# Editing a minibinder against an Enterobacterales phage protein

The target is a phage protein from Enterobacterales.

Target sequence: MKTEMIIEKVIDAGLSVFEHENNGDFGDGVMHLTIVGGVRRVEFYPTTETVYANAVKGKFPVFKQKNAGITVAIRIAKSGV

Starting binder sequence: SPYEDLAPHEVLARLAGVEPDVADQFMPRFFDFLPEVMRRRGINPDVIQLGTQDAFAEIVREYVRENLGEIRAAARAAAARRAQ

This is the structural model for those sequences.
Amino acid sequence: MKTEMIIEKVIDAGLSVFEHENNGDFGDGVMHLTIVGGVRRVEFYPTTETVYANAVKGKFPVFKQKNAGITVAIRIAKSGV
Amino acid sequence: SPYEDLAPHEVLARLAGVEPDVADQFMPRFFDFLPEVMRRRGINPDVIQLGTQDAFAEIVREYVRENLGEIRAAARAAAARRAQ
Repeated sequence: MKTEMIIEKVIDAGLSVFEHENNGDFGDGVMHLTIVGGVRRVEFYPTTETVYANAVKGKFPVFKQKNAGITVAIRIAKSGV
Repeated sequence: SPYEDLAPHEVLARLAGVEPDVADQFMPRFFDFLPEVMRRRGINPDVIQLGTQDAFAEIVREYVRENLGEIRAAARAAAARRAQ
């Protein structure tokens, strides 16, 4: 899925997204988006579709899932689980 | 916890002594490394949720320990390009 489509899906879900500068010193580089505006801040790596969210003390443990996809990222951002 | 407000690439950056954008280049490799570390620690590698931020940071530390030379080489290459 193209990064532009991922960003569009995040915005359509009512969330905000930051695109990190890609340091491509090792060839293809790394794409990394940060999703905010929900109950959890979510890190999303489009190439591997990896979803990560920091723990929220007393509320949510660390979340991590490789090959999860943008739909999971949005779910975690909006609901925490 | 000193890691509570840090994104995972920022945890890696702090532990390796490199800039966050350099550390971010290693995050896909770190996530590939993660199942083996979980298994060593007696954690089912299919577990999606991983306890506390400090527990996660310890796994990042193990990755940094095993890959520090490569991470620092990447940092030196990035610094050399900025000096041009």

All structures and binding outcomes described here are computed predictions, and none comes from an experiment.

## Step 1: T52->V

Binder T52 lies in a loop and only grazes target A55 and V62. With T52->V, the design is predicted to bind worse, so the starting sequence remains the parent.

Valine finds no lasting contact, and neighboring binder G51 loses its backbone hydrogen bond with target V62. Replacing a hydroxyl with a methyl group may unsettle the loop.

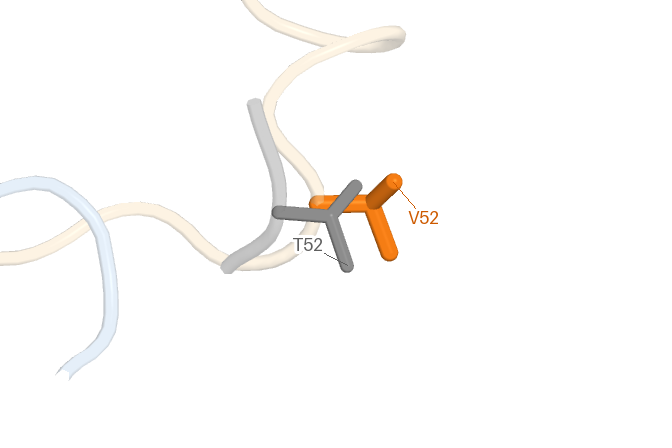
Binder edit T52->V, with the old side chain in gray and the new in orange; target residues, blue in close-ups, are too distant to appear here. Each close-up shows one of several predicted models, with close polar atoms joined by dashes; the description keeps to bonds found in a majority of the models.

## Step 2: D24->Q and G51->L

In binder helix 2, D24 hydrogen-bonds to target H32 and Y45, while loop residue G51 pairs with the backbone of target V62. Together, D24->Q and G51->L are predicted to make binding far weaker, and both are dropped.

The variant cannot be placed reliably on the target. Losing aspartate's charge or glycine's flexibility could each be responsible.

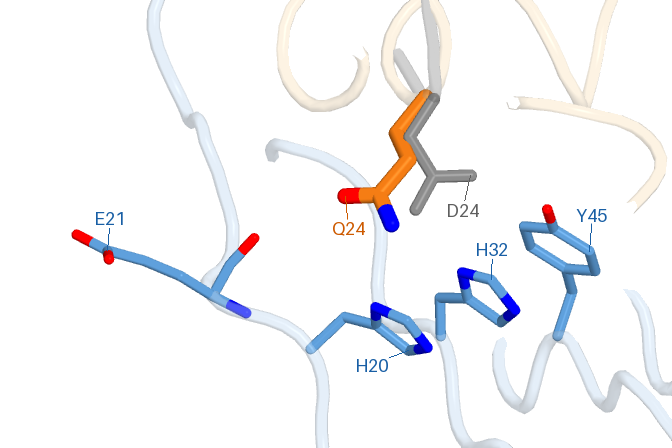
D24->Q, overlaid on the parent's pose, with target H20, E21, H32 and Y45.

## Step 3: F31->V

F31->V shrinks a helix 2 side chain that rests against target Y45, T50 and Y52. The variant is predicted to bind better and becomes the parent.

Valine touches target T50 and K66, while binder M27 and F30 now reach target Y52 and binder D24 settles against target Y45. The smaller residue may let its neighbors approach the tyrosines.

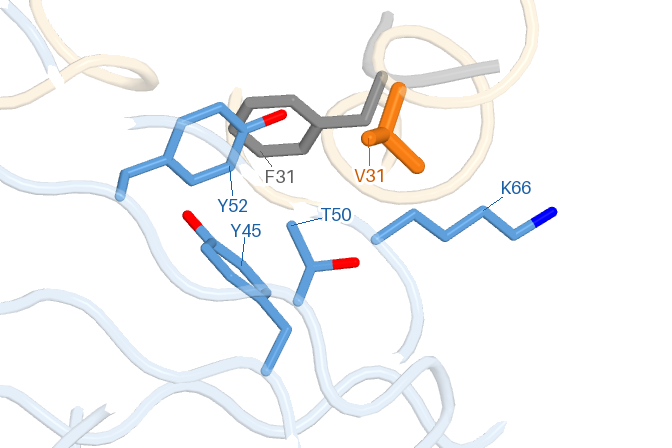
F31->V beside target Y45, T50, Y52 and K66.

## Step 4: D21->W and M27->F

Both edits put aromatic rings on helix 2, where D21 skims target N23 and M27 lies against target Y45 and Y52. The resulting design is predicted to bind more weakly, so the parent stands.

The tryptophan meets target N23 and F26, and the phenylalanine keeps methionine's partners. However, the binder shifts, and its F30 leaves target Y52. Added bulk at either site may disturb the fit.

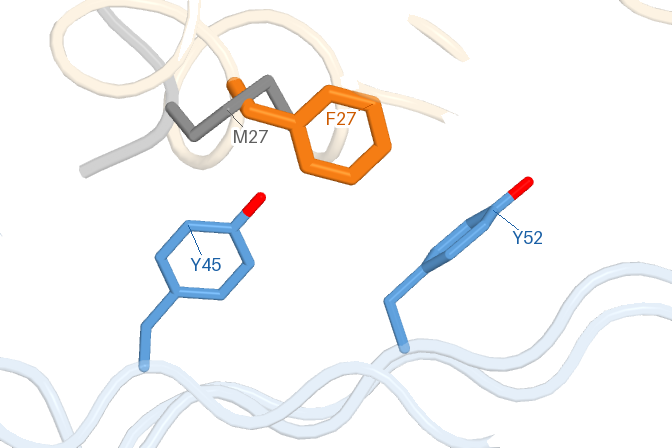
M27->F with target Y45 and Y52.

## Step 5: A7->V and F30->N

A7->V enlarges a loop residue touching target E43, and F30->N replaces a helix 2 ring touching target Y52. This design is predicted to bind far worse and is set aside.

No dependable model of the complex emerges. Crowding near target E43 and lost aromatic packing are both plausible causes, which this step cannot separate.

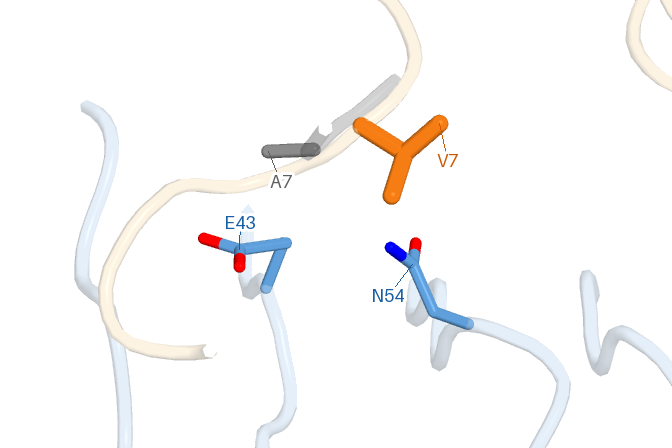
A7->V, superimposed on the parent's pose, near target E43 and N54.

## Step 6: Q53->V and F56->I

On binder helix 3, Q53 contacts target N54 and hydrogen-bonds to the backbone of A55, while binder F56 sits against target Y52 and V62. After Q53->V and F56->I, predicted binding is much weaker, and neither edit is kept.

The bound arrangement is uncertain. Valine cannot supply glutamine's side-chain hydrogen bond, isoleucine covers less surface than phenylalanine, and both are beta-branched, which can strain a helix. Any of these might contribute.

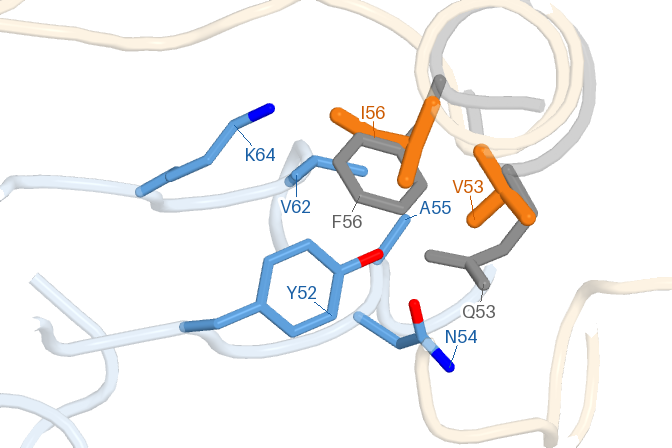
Q53->V and F56->I with target Y52, N54, A55, V62 and K64.

## Step 7: T52->S

T52->S removes a methyl group from the binder loop residue that brushes target A55 and V62. The design is predicted to bind more tightly, and S52 joins V31 in the parent.

Serine itself still hardly meets the target. Binder V31 gains contacts with target Y52, K64 and Q65, although binder M38 and V47 lose theirs with K64. Since valine fared worse here, a small polar residue may suit the loop's shape, an indirect effect.

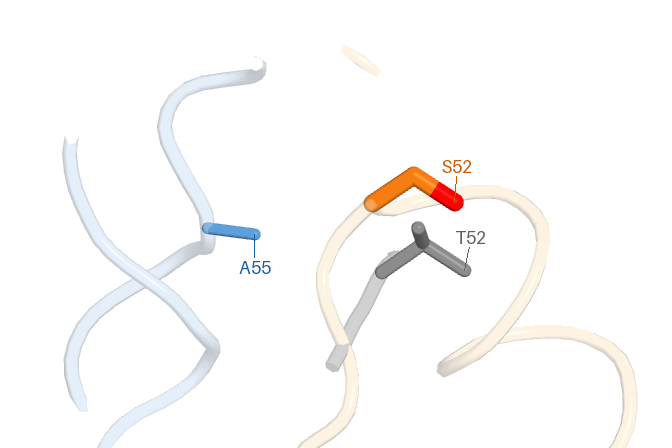
T52->S near target A55.

## Step 8: L6->N and D24->L

Binder loop residue L6 hydrogen-bonds through its backbone to target N54, and binder D24 bonds to and lies against target H32 and Y45. Carrying L6->N and D24->L, the variant is predicted to bind much more weakly and is discarded.

It has no trustworthy placement. Leucine cannot reproduce aspartate's side-chain hydrogen bonds, a likely cost, although the loop edit may also matter.

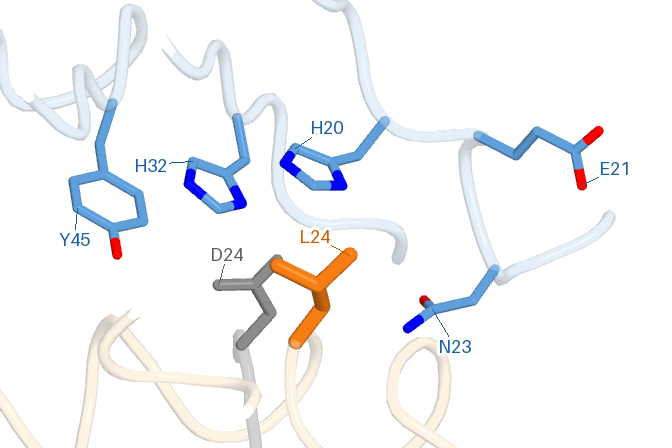
D24->L among target H20, E21, N23, H32 and Y45.

## Step 9: P35->D

P35->D places an acid at a helix 2 position with no persistent target contact. The design is predicted to bind worse, leaving the parent unchanged.

Aspartate forms salt bridges with target K64 and K66, but binder M27 and F30 lose interactions with target Y52, and binder P28 parts from target Y45. The new attraction may draw the helix away from the tyrosines, costing more than it gains.

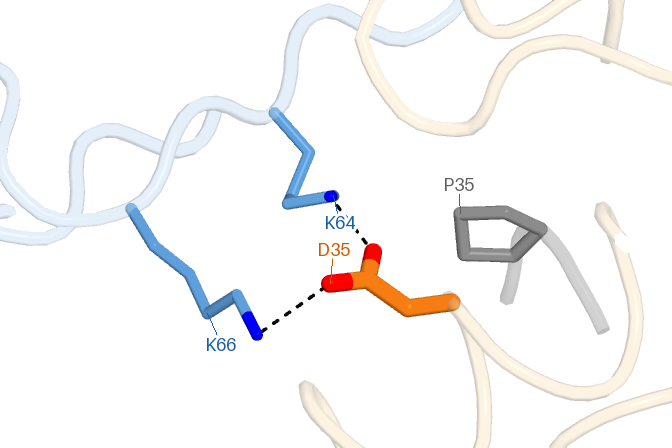
P35->D with target K64 and K66.

## Step 10: V31->F and G51->P

Binder V31 now touches target T50, Y52, K64, Q65 and K66, while binder G51 lightly brushes target A55, K57 and P61. Predicted binding is far worse with V31->F and G51->P, so the pair is rejected.

The ring returns to target Y45, T50 and Y52, but binder D24 loses its hydrogen bond and packing with Y45. The ring may displace the helix, or proline may force an awkward loop shape; neither edit is tested alone here.

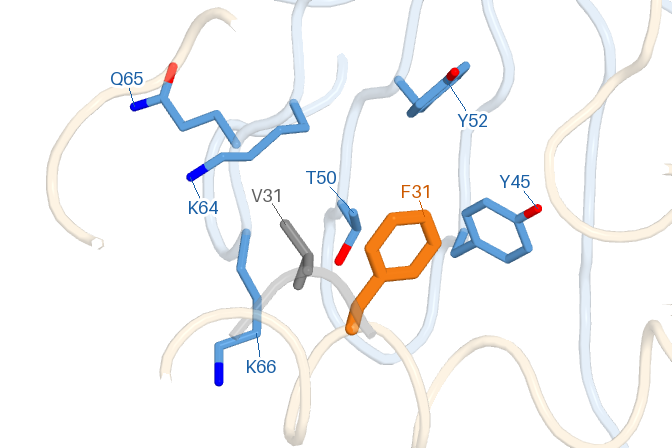
V31->F with target Y45, T50, Y52, K64, Q65 and K66.

## Step 11: D24->H

D24->H changes only the helix 2 residue that hydrogen-bonds to target H32 and Y45. The variant is predicted to bind far more weakly, and aspartate stays.

No convincing complex is obtained, and this time the loss traces to position 24 alone. Designs with glutamine or leucine here fared similarly, suggesting that the site needs a short, negatively charged hydrogen-bond acceptor.

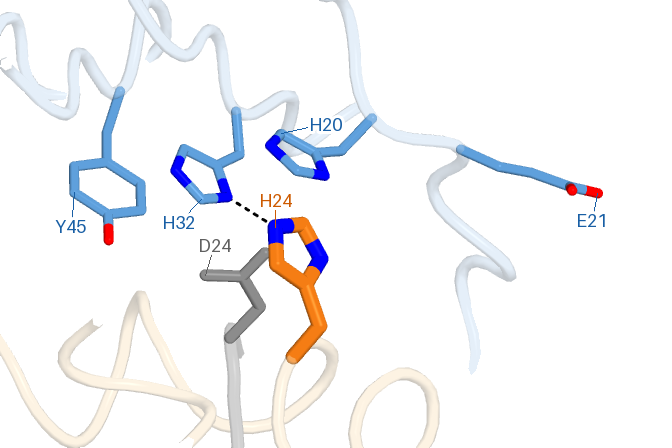
D24->H beside target H20, E21, H32 and Y45.

## Step 12: V31->F and P35->D

These edits lie about a turn apart on helix 2. Binder V31 contacts target T50, Y52 and K64 through K66, while P35 has no regular partner. The combination is predicted to bind far better and becomes the parent, with S52 retained.

Binder F31 lies against target Y45, T50, Y52 and K64, and D35 forms a salt bridge with that same lysine. The backbones of binder E4 and D5 also gain hydrogen bonds to target N54 and R41, respectively.

Valine outperformed phenylalanine in step 3, and D35 was a setback alongside valine in step 9, so the positions appear coupled. The ring may keep the helix in touch with the tyrosines while the acid holds the lysine.

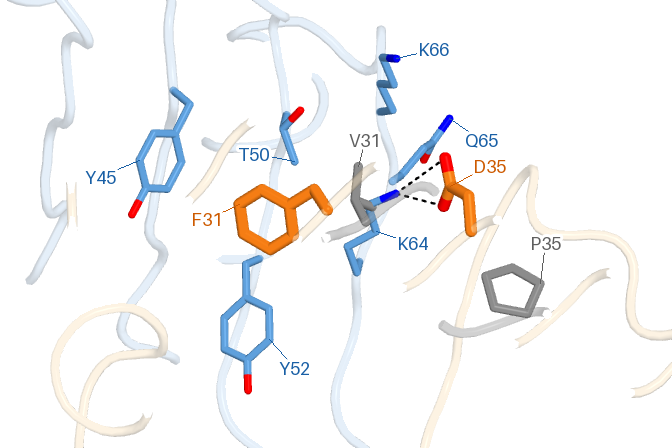
V31->F and P35->D among target Y45, T50, Y52, K64, Q65 and K66.

## Step 13: Q25->G and Q53->E

Helix 2 residue Q25 touches target N23, F26 and V30, and helix 3 residue Q53 hydrogen-bonds to target Y52 and the A55 backbone. With Q25->G and Q53->E, the design is predicted to bind about as well as the parent, which is retained.

Glycine gives up most of its position's contacts. Glutamate preserves glutamine's hydrogen bonds and adds another to target N54. Either both edits are tolerated or their effects cancel.

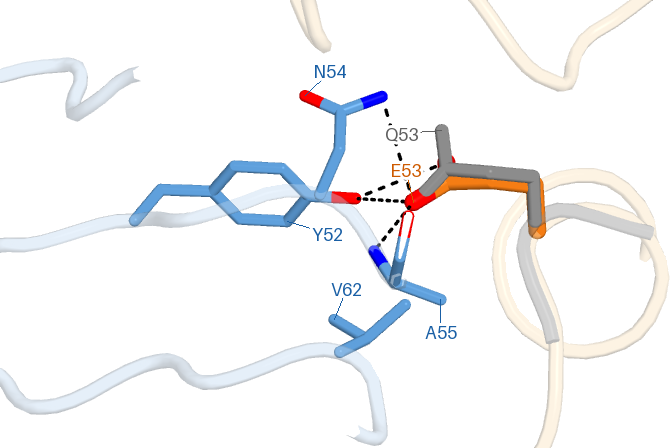
Q53->E with target Y52, N54, A55 and V62.

## Step 14: F26->M and P28->V

In helix 2, the binder's own F26 has no stable target contact, and P28 rests on target V30. F26->M and P28->V leave predicted binding essentially unchanged and are not carried forward.

Methionine likewise finds no partner, and valine touches target T48 instead of V30. Exchanging one small packing contact for another may be an even trade.

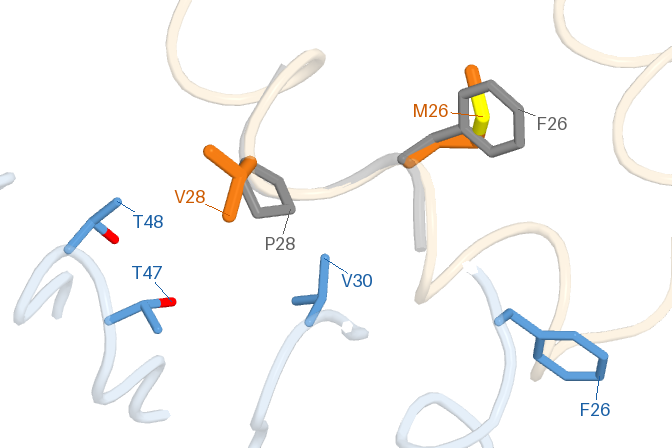
Binder edits P28->V and F26->M with target F26, V30, T47 and T48.

## Step 15: H9->F and I48->R

H9, in helix 1, touches target H32. I48, in the binder's strand, lies against target K64 and pairs with its backbone. The design with H9->F and I48->R is predicted to bind much worse and is dropped.

Phenylalanine contacts target H20 and H32. Arginine reaches target F63 and Q65, but the backbone pairing with K64 disappears. Binder E4, D5 and P8 also lose contacts with target N54, R41 and E43, respectively. Disruption in either region could explain the result.

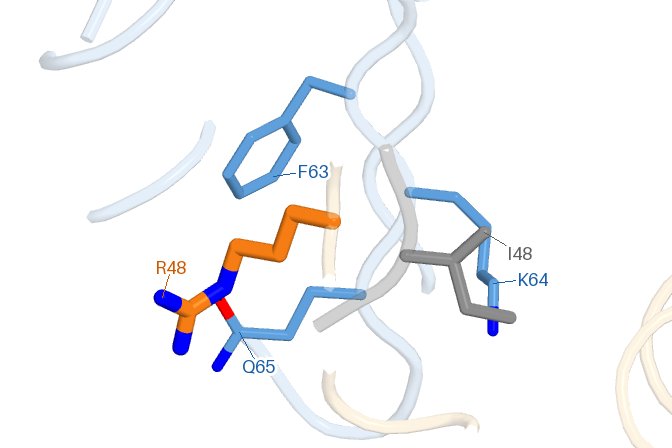
I48->R beside target F63, K64 and Q65.

## Step 16: L50->V

L50->V shortens a strand residue that both touches target V62 and hydrogen-bonds with its backbone. Weaker binding is predicted, so leucine stays.

Valine keeps those interactions. Elsewhere, binder Q53 loses its hydrogen bond to target Y52, and binder D35 gains a salt bridge with target K66. The contacts offer no clear explanation, though leucine may fill the space better.

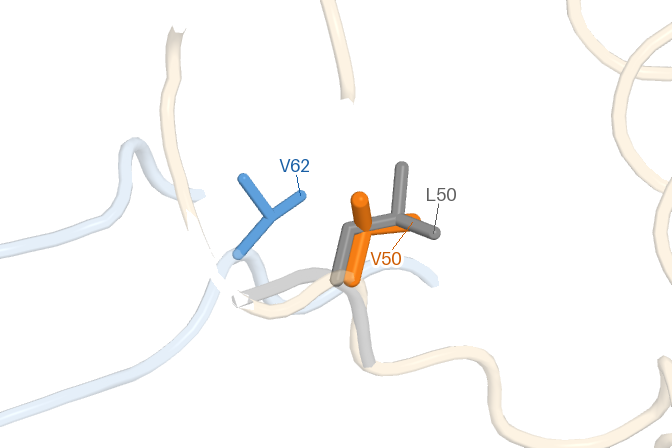
L50->V against target V62.

## Step 17: A7->K

In the parent, loop residue A7 only skirts target R41, E43 and N54. The A7->K variant is predicted to bind about equally well, and the parent is unchanged.

Lysine extends along target H20, T34, R41 and E43. Its positive charge ends up near that of R41, so repulsion may offset the added packing.

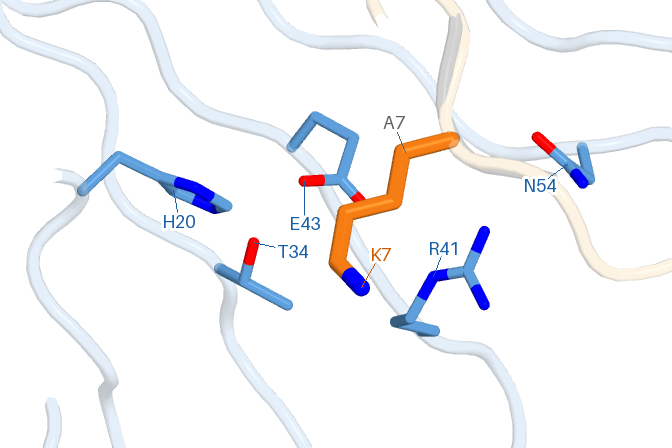
A7->K with target H20, T34, R41, E43 and N54.

## Step 18: A7->V

A7->V puts a branched side chain at the same loop position, on the fringe of target R41, E43 and N54. This design is predicted to bind far more weakly, and alanine is kept.

Valine contacts target R41 and E43, but binder E4 and D5 lose their backbone hydrogen bonds to the target, and binder P8 leaves E43. Because the longer lysine is tolerated, branching near the backbone is a likelier problem than size. It may also have contributed in step 5.

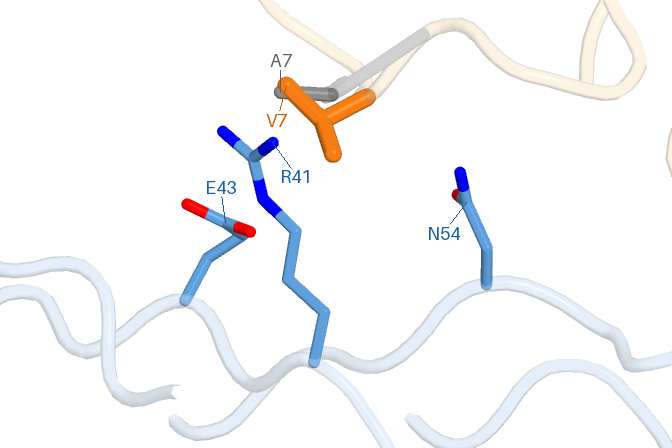
A7->V near target R41, E43 and N54.

## The resulting design

The best design comes from step 12 and is predicted to bind far better than the start. It carries T52->S and P35->D, with position 31 back at its original phenylalanine.

Final binder sequence: SPYEDLAPHEVLARLAGVEPDVADQFMPRFFDFLDEVMRRRGINPDVIQLGSQDAFAEIVREYVRENLGEIRAAARAAAARRAQ

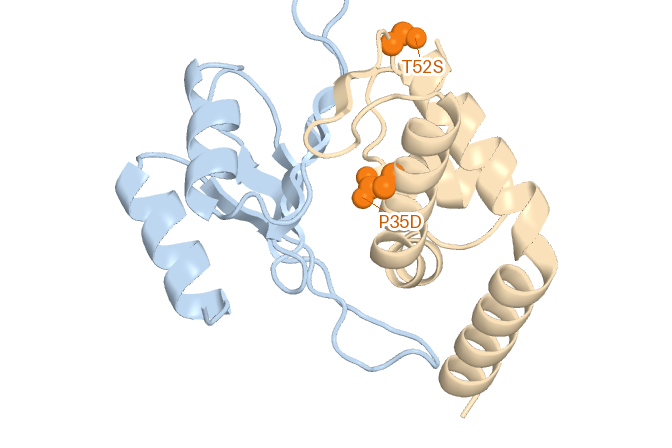
The whole final complex, with the target in pale blue, the binder in pale orange and side chains that differ from the start as orange spheres.

## What this target wants from a binder

On binder helix 2, the predictions favor a short acid at position 24, hydrogen-bonded to target H32 and Y45. They also favor phenylalanine at 31 together with aspartate at 35: the ring covers target Y45, T50 and Y52, and the acid pairs with target K64. Binder D32 adds a modelled salt bridge to target K66, though it is never edited.

In the binder's strand, I48 and L50 pair with the backbone of target K64 and V62, and leucine is preferred to valine at 50. The following loop does best with serine at 52, and both designs that replace G51 fare badly, each with another edit present. On helix 3, the favored design has a hydrogen-bonding side chain at 53 and an aromatic ring at 56, although these are never tested separately.

Binder positions 25, 26 and 28 appear more forgiving, and position 7 accepts alanine or lysine. The predictions argue against replacing D24, placing valine at 7, 50 or 52, or adding D35 while position 31 is valine. They also disfavor the paired bulky edits at 21 and 27 and at 9 and 48, where new contacts come at the expense of existing ones.